# Nanobody replacements against an anti-sigma factor antagonist

The target is the anti-sigma factor antagonist of Marinactinospora thermotolerans.

Target sequence: MHAPCAHDAPLLVPAPVEIDMDVADEFGRHLTEAIAAGPRRVIVDMTRTVFCDSSGISAIMAAFNRIHAGGPLLCLAAPHPRVRRVLTIVGLDLLMPVHADLDEALTG

Starting nanobody, numbered sequentially: QVQLQESGGGLVQAGGSLRLSCAASGSISSEYVMTWYRQAPGKQREWVATMLVLGLPEYASSVEGRFTLSRDNAKNTVYLQMNSLKPEDTAVYYCNLVQRGDDYWGQGTQVTVSS

The predicted pose of the binder on its target:
């Protein structure tokens, strides 16, 4: 039995419950690794995320800015309303898709 | 319709400073994201710094601590203060503005840092 080709499926990266200075470096490293794997889409699964500060914003931006032409589409999925407000206020939703729920993100 | 005008490039010795400006005119939203990129001959375009909405700056690691973004809201202008310049900073610097799902590019301004 062969594993499915990873390049066709989106790659999910779970976000921490609280994206703060304590975890932002590790979270950013996971995002960078997912992008380097070369899928068509990388989806940040924020279904359990209830807090994101400036270090979390910086981790997401660093990952976004590493993407070259022809690289993955980076998407954010299902942030808590409180977190979505932060993402919108800083303008991340101008740069990348922010989906209301994970099912929406998975279907594209 | 948005037009971007870049200025402030030039020739400077290593260790010197330059201040780039990106002035936006036309139908400018109160919420936009402005990014500086640079491209040296024969190399891929490289991200330098982004001014997010509400003035939140983000920097590439290669320039952090040396370059500073600022904004003059009255003039719809974002500045890139470049200190401690190195020969590897030599490039054409471009500004990009994103608003309402559209992106706009300036013409570029040449920065040359001599050793």
């Amino acid at each position: 039995m062969h594993a499915p080709c990873a390049h066709d499926a989106p790659l999910l990266v779970p976000a921490p419950v609280e994206i703060d200075m304590d975890v932002a470096d590790e979270f950013g490293r996971h995002l960078t690794e997912a992008i380097a794997a070369g899928p068509r889409r990388v989806i940040v699964d924020m279904t359990r995320t209830v807090f994101c500060d400036s270090s979390g914003i910086s981790a997401i931006m660093a990952a976004f800015n590493r993407i070259h032409a022809g690289g993955p589409l980076l998407c954010l999925a299902a942030p808590h309303p409180r977190v979505r407000r932060v993402l919108t206020i800083v303008g991340l939703d101008l740069l990348m898709p922010v989906h209301a729920d994970l099912d929406e993100a998975l279907t594209g | 319709q948005v037009q971007l005008q870049e200025s402030g490039g030039g020739l400077v010795q290593a260790g010197g400073s330059l201040r780039l400006s990106c002035a936006a005119s036309g139908s400018i939203s109160s919420e936009y994201v402005m990014t500086w990129y640079r491209q040296a001959p024969g190399k891929q375009r490289e991200w330098v710094a982004t001014m997010l909405v509400l003035g939140l700056p983000e920097y590439a690691s290669s320039v952090e601590g040396r370059f500073t973004l600022s904004r003059d809201n009255a003039k719809n202008t974002v500045y890139l203060q470049m200190n401690s310049l190195k020969p590897e900073d030599t490039a054409v610097y471009y500004c990009n503005l994103v608003q309402r799902g559209d992106d706009y590019w300036g013409q570029g301004t040449q920065v040359t840092v001599s050793s």

All structures and binding effects here are computed, and none has been tested experimentally.

## V33I+T50Q

Problem: Is V33I+T50Q predicted to bind more tightly or loosely than its parent, the starting nanobody?

Solution: More loosely, so the parent stays. Binder Val33 (CDR1) and Thr50 (CDR2) rest against target Leu95 and Met61, respectively. The mutant cannot be placed reliably, perhaps because larger side chains crowd these contacts.

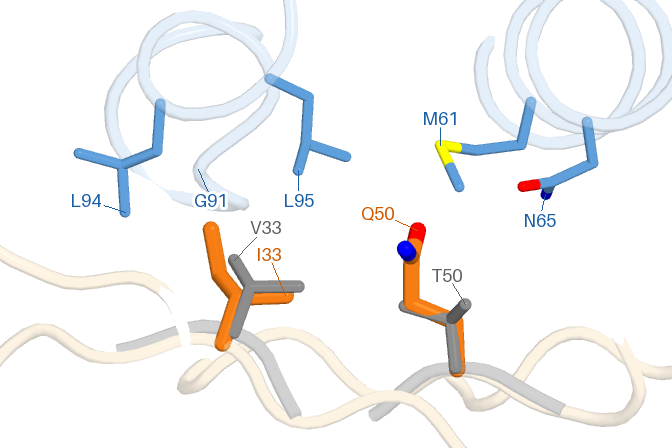
V33I+T50Q overlaid on the parent's pose near target Met61 and Leu95, with old side chains gray, new ones orange and target residues blue. The close-ups each come from a single predicted structure, whose polar contacts are dashed; the text follows the consensus of the predictions, so the two can differ.

## V33F

Problem: Describe the change in predicted affinity from V33F.

Solution: It falls, and the replacement is dropped. No dependable binding arrangement emerges, suggesting that an aromatic ring fits poorly where binder Val33 meets target Leu95.

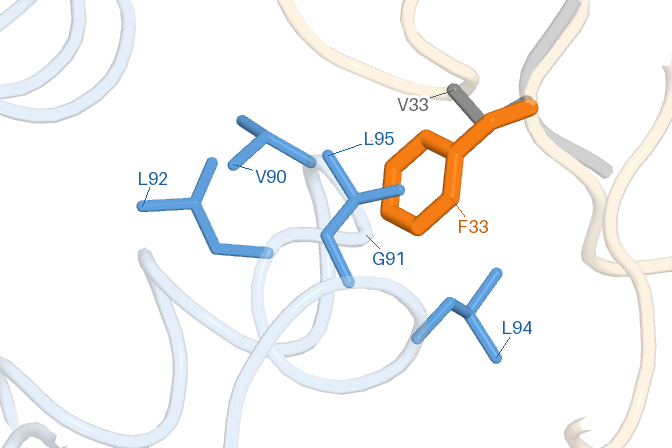
V33F overlaid on the parent's pose near target Leu94 and Leu95.

## V53P+E58S

Problem: Is modeled binding better after V53P+E58S?

Solution: No, it is worse, with an uncertain pose, and the parent stays. In CDR2, binder Val53 shares a backbone hydrogen bond with target Val90, while Glu58 hydrogen-bonds to target Ser58. Proline lacks a backbone NH and serine has less reach, so either could matter.

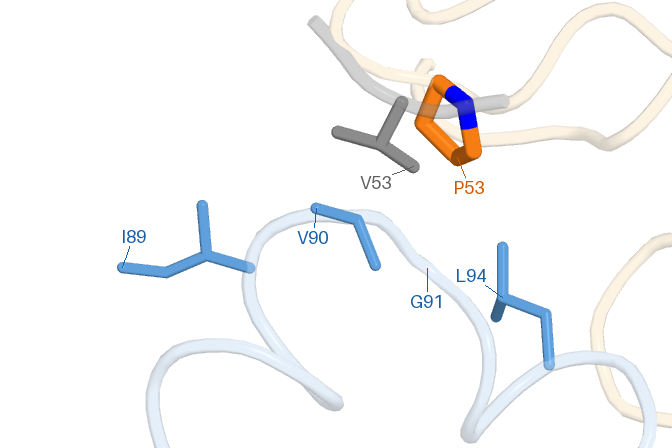
V53P near target Val90 and Gly91.

## E31R+L56A

Problem: Is E31R+L56A likely to reinforce the interaction?

Solution: Yes, the predicted gain is large, and this mutant becomes the parent. Binder Glu31 (CDR1) only grazes target Leu94. Arginine packs against it, hydrogen-bonds to the target's Thr88 backbone and forms a salt bridge with its Asp93. These gains plausibly outweigh the contact with target Ile57 lost at binder position 56 (CDR2).

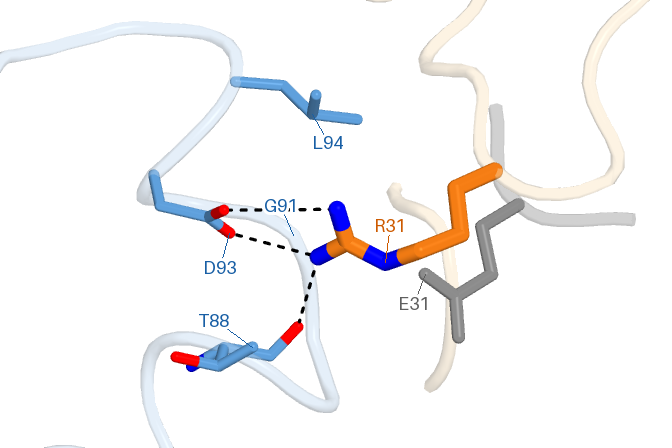
E31R near target Thr88, Asp93 and Leu94.

## R31K+L54I

Problem: Evaluate the effect of R31K+L54I on computed affinity.

Solution: It decreases sharply, so neither replacement is kept. Binder Lys31 retains the bond to target Thr88 but loses Asp93 and Leu94. Binder Ile54 (CDR2) still touches target Ile89 and adds Val90. The lost contacts may matter, but either replacement could cause their loss.

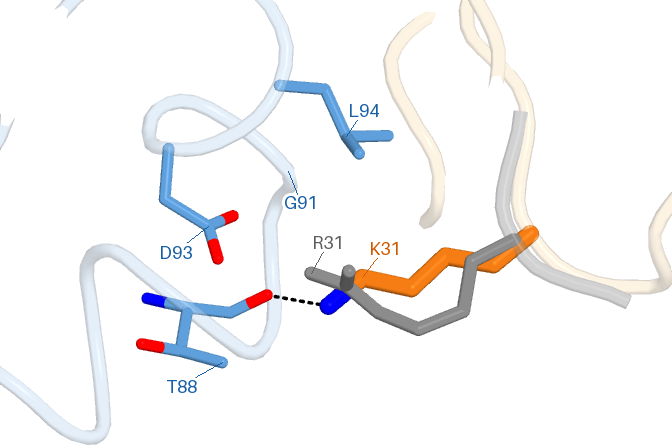
R31K near target Thr88 and Asp93.

## Y32D+E58K

Problem: Is Y32D+E58K a tighter or looser binder in the model?

Solution: Much looser, and it is discarded. The nanobody binds in a different pose, with its CDR1 position 32 skimming target Ser54 instead of Leu94. Binder Lys58 keeps target Met61 but loses the hydrogen bond and packing with Ser58. The two charge changes cannot be judged separately.

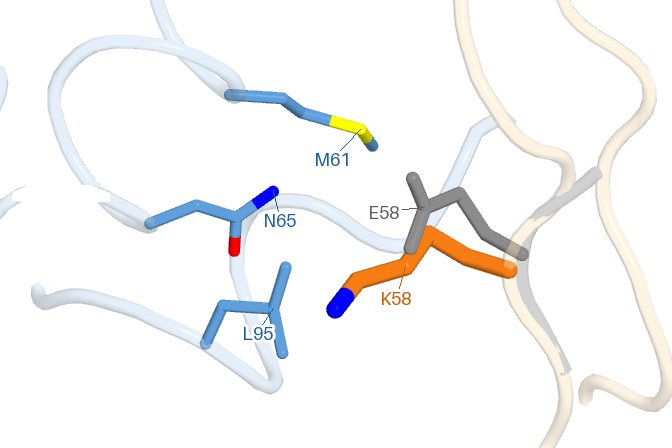
E58K near target Met61 and Asn65, with the parent overlaid on the new pose.

## V53M

Problem: How does predicted affinity respond to V53M?

Solution: It holds steady, and the parent stays. Binder Met53 preserves the backbone bond to target Val90 and packing against Val90 and Gly91. A backbone bond needs no particular side chain, which may explain the tolerance. Added contacts from binder Val33 and Leu54 bring no evident benefit.

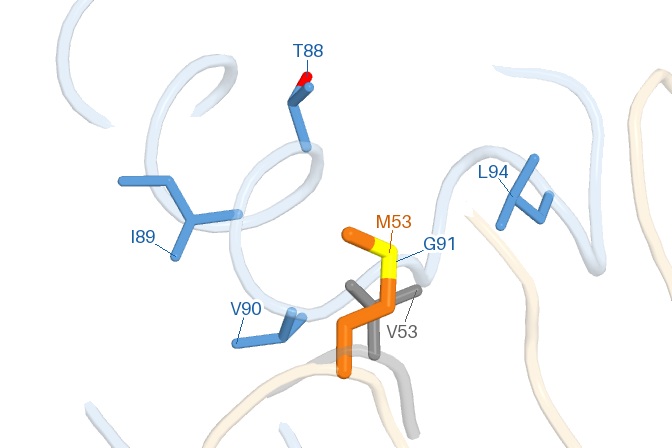
V53M near target Val90 and Gly91.

## S30G

Problem: Does S30G improve modeled binding?

Solution: No, it is essentially unchanged, so serine stays. Neither residue at this CDR1 position maintains contact with the target.

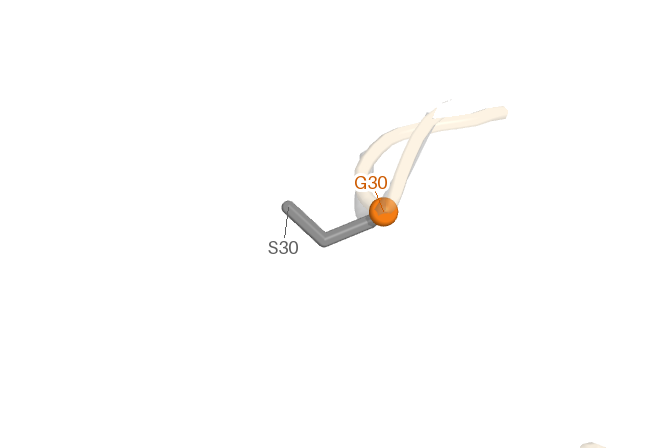
S30G, with no target residue close enough to draw.

## R100P

Problem: Is R100P expected to strengthen the interaction?

Solution: No, it is expected to weaken it greatly and is not kept. Binder Arg100 (CDR3) brushes target Leu94, whereas proline makes no lasting contact. The pose shifts and binder Val98 loses target Leu95, suggesting that proline's constrained backbone disturbs the loop in this parent.

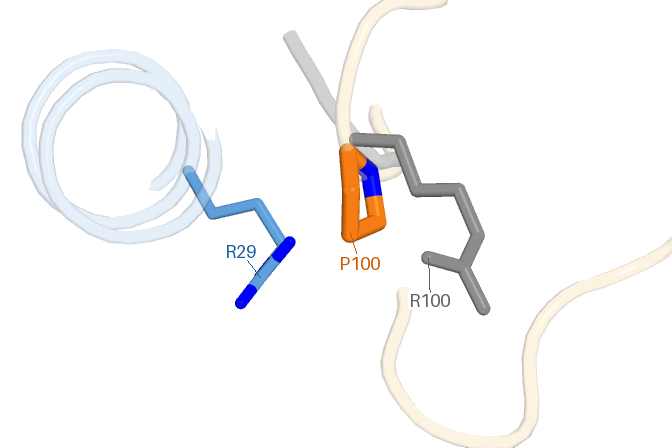
R100P near target Arg29, with the parent overlaid on the new pose.

## M34R+V53M+D103S

Problem: Assess the effect of M34R+V53M+D103S on computed affinity.

Solution: There is no discernible effect, and the parent stays. Binder positions 34 (CDR1) and 103 (CDR3) lack sustained target contacts before and after, while Met53 again preserves valine's interactions.

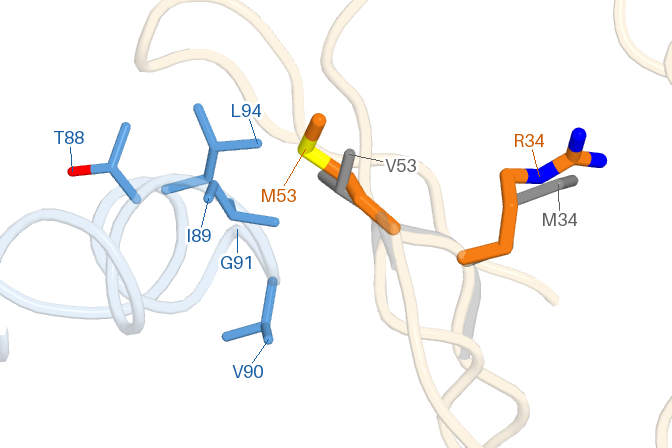
V53M+M34R, with target Ile89, Val90 and Gly91.

## A56L+E58V+R100P

Problem: Is A56L+E58V+R100P predicted to bind more tightly or loosely than the parent?

Solution: More tightly, making it the new parent. Binder Leu56 reaches target Val90, and Pro100 now packs against target Leu94. Binder Val58 gives up the hydrogen bond but still meets target Ser58 and Met61. In the framework, Trp47 gains target Met61 and Ala62, and Tyr37 hydrogen-bonds to target Asn65.

Broader nonpolar packing may explain the gain, though no single replacement can be credited. Proline's effect apparently depends on the accompanying residues.

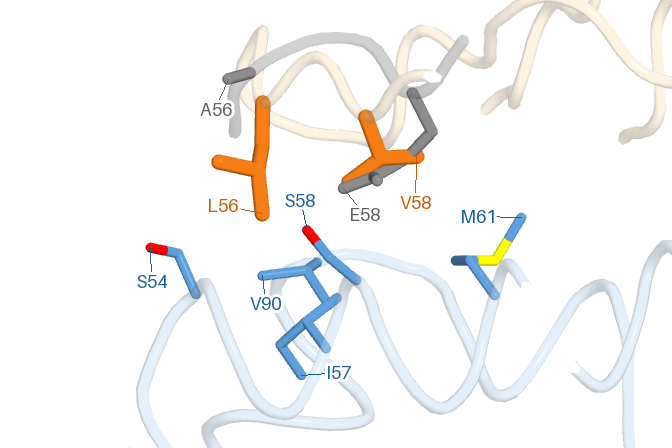
E58V+A56L near target Ser58, Met61 and Val90.

## R31L+V33M+Q99Y

Problem: Describe how R31L+V33M+Q99Y changes predicted affinity.

Solution: It falls steeply, and the mutant is dropped. Binder Leu31 loses all of arginine's contacts, and Leu52 loses target Met61. Binder Met33 adds target Gly91 and Leu94, while position 99 (CDR3) still just grazes Leu94. The extra packing apparently cannot offset the losses.

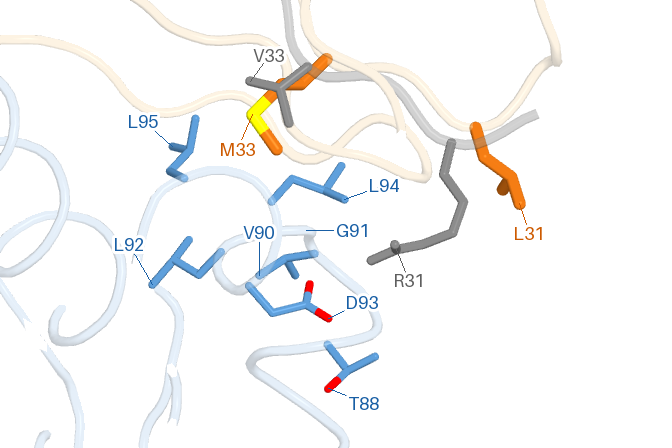
V33M+R31L near target Asp93, Leu94 and Leu95.

## V53E+L54A+P100V

Problem: Is modeled binding better with V53E+L54A+P100V?

Solution: No, it is far worse, so the parent stays. Binder Glu53 keeps valine's contacts, but Ala54 hardly reaches target Ile89. The pose shifts, Val100 only skims target Leu94, and Val98 loses it. Reduced hydrophobic packing is a plausible cause.

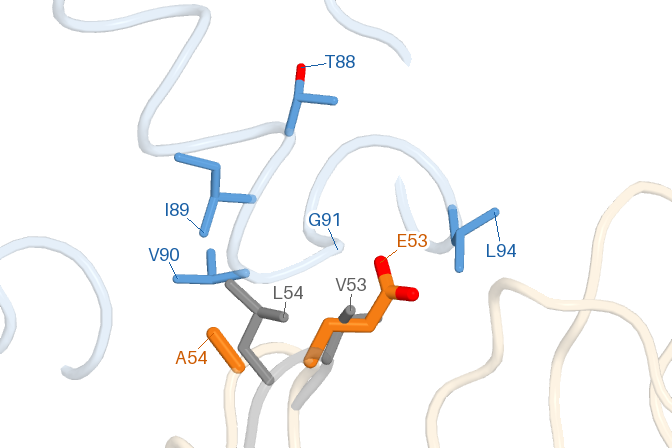
V53E+L54A near target Ile89 and Val90.

## R31H+L54W+P100L

Problem: Is R31H+L54W+P100L likely to reinforce the interaction?

Solution: No, it is predicted to undermine it severely and is discarded. Binder His31, shorter and mostly uncharged, keeps target Leu94 but loses the bonds to Thr88 and Asp93. Binder Leu100 scarcely meets Leu94, and Trp47 loses target Met61. A new hydrogen bond from binder Trp54 to the target's Ile89 backbone seems insufficient compensation.

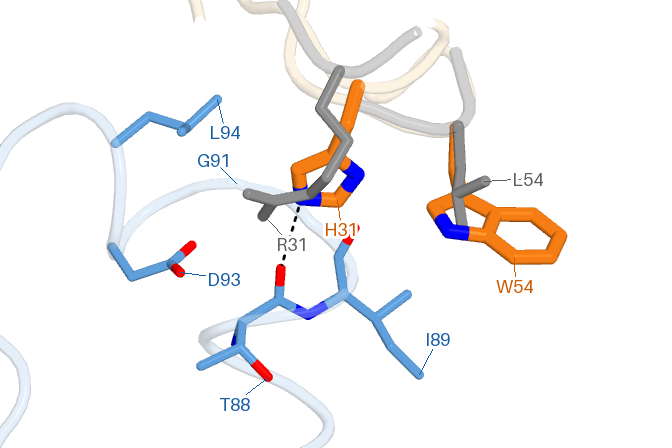
R31H+L54W near target Thr88, Ile89 and Asp93.

## R31K

Problem: Evaluate the effect of R31K on computed affinity.

Solution: No clear effect appears, and arginine stays. Binder Lys31, also long and positive, keeps the interactions with target Thr88, Asp93 and Leu94. The drop with R31K+L54I may therefore reflect L54I, the combination or the different parent.

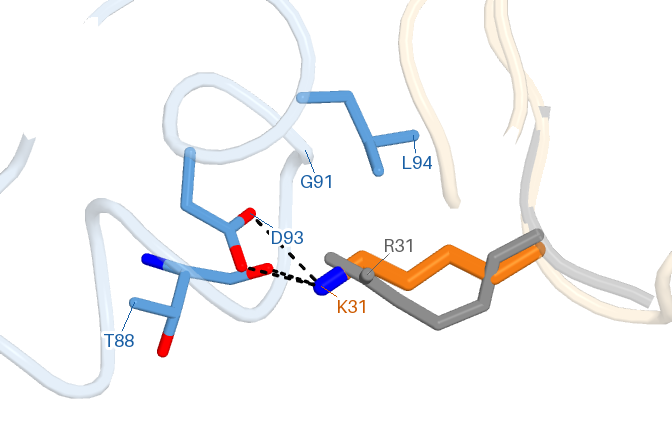
R31K near target Thr88, Asp93 and Leu94.

## V33G+L52P+V53Y

Problem: Is V33G+L52P+V53Y expected to be a tighter or looser binder?

Solution: Much looser, with no reliable pose, so the parent stays. Glycine removes the binder side chain that meets target Leu95. Proline replaces the CDR2 leucine touching target Met61 and Val90, and tyrosine adds bulk beside target Gly91. Any of these could contribute.

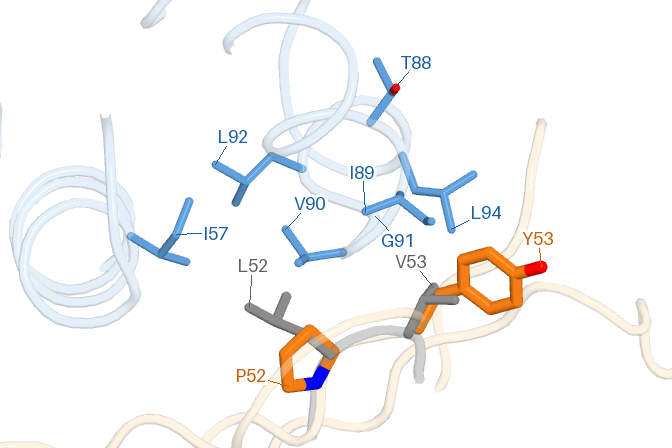
L52P+V53Y overlaid on the parent's pose near target Val90, Gly91 and Leu92.

## V53R

Problem: What happens to predicted affinity with V53R?

Solution: It rises, and the replacement is kept. Binder Arg53 retains the backbone bond to target Val90 and packing against Val90 and Gly91. It adds a hydrogen bond to the target's Ile89 backbone, which valine, methionine and glutamate do not make and which probably explains the gain.

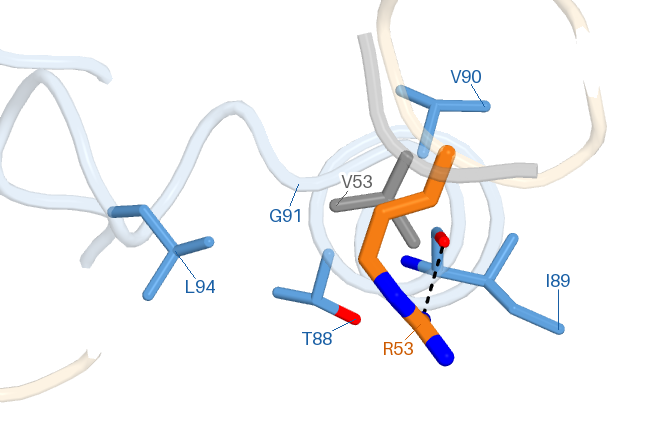
V53R near target Ile89, Val90 and Gly91.

## What the predictions favor

The best design carries E31R+V53R+E58V+R100P, with Leu56 restored. It has a confidently modeled interface and is predicted to bind far better than the starting nanobody.

Final sequence: QVQLQESGGGLVQAGGSLRLSCAASGSISSRYVMTWYRQAPGKQREWVATMLRLGLPVYASSVEGRFTLSRDNAKNTVYLQMNSLKPEDTAVYYCNLVQPGDDYWGQGTQVTVSS

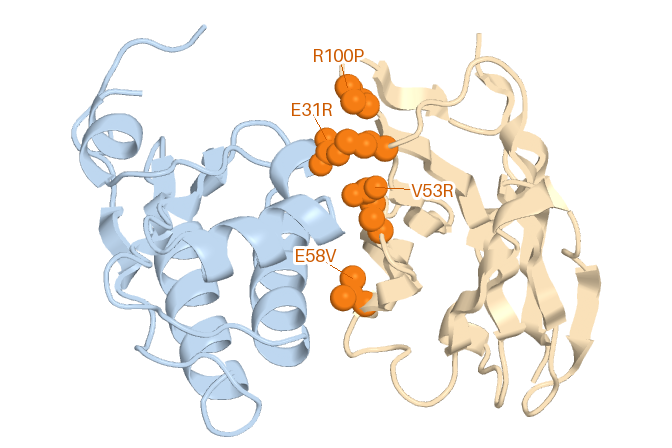
The final complex, with the target pale blue, the binder pale orange and side chains differing from the start as orange spheres.

The predictions favor nonpolar packing on the target's helices, supported by polar bonds. Binder position 31 suits a long positive side chain, arginine or lysine, reaching target Asp93 and the Thr88 backbone. Position 53 tolerates methionine, but arginine adds a bond to the target's Ile89 backbone.

Binder Trp47, Thr50, Leu52 and Val58 gather around target Met61, while Leu54 and Leu56 cover target Ile89, Val90 and Ile57. Compact Val33, Val98 and Pro100 meet the target's Leu94–Leu95 patch, and framework Gln44 hydrogen-bonds to target His68.

The models argue against phenylalanine at binder position 33 and against Pro100 without its accompanying replacements. On weaker evidence from combined replacements, they also disfavor losing the positive charge at 31, replacing Val33 or Leu54, and placing proline at 52 or 53.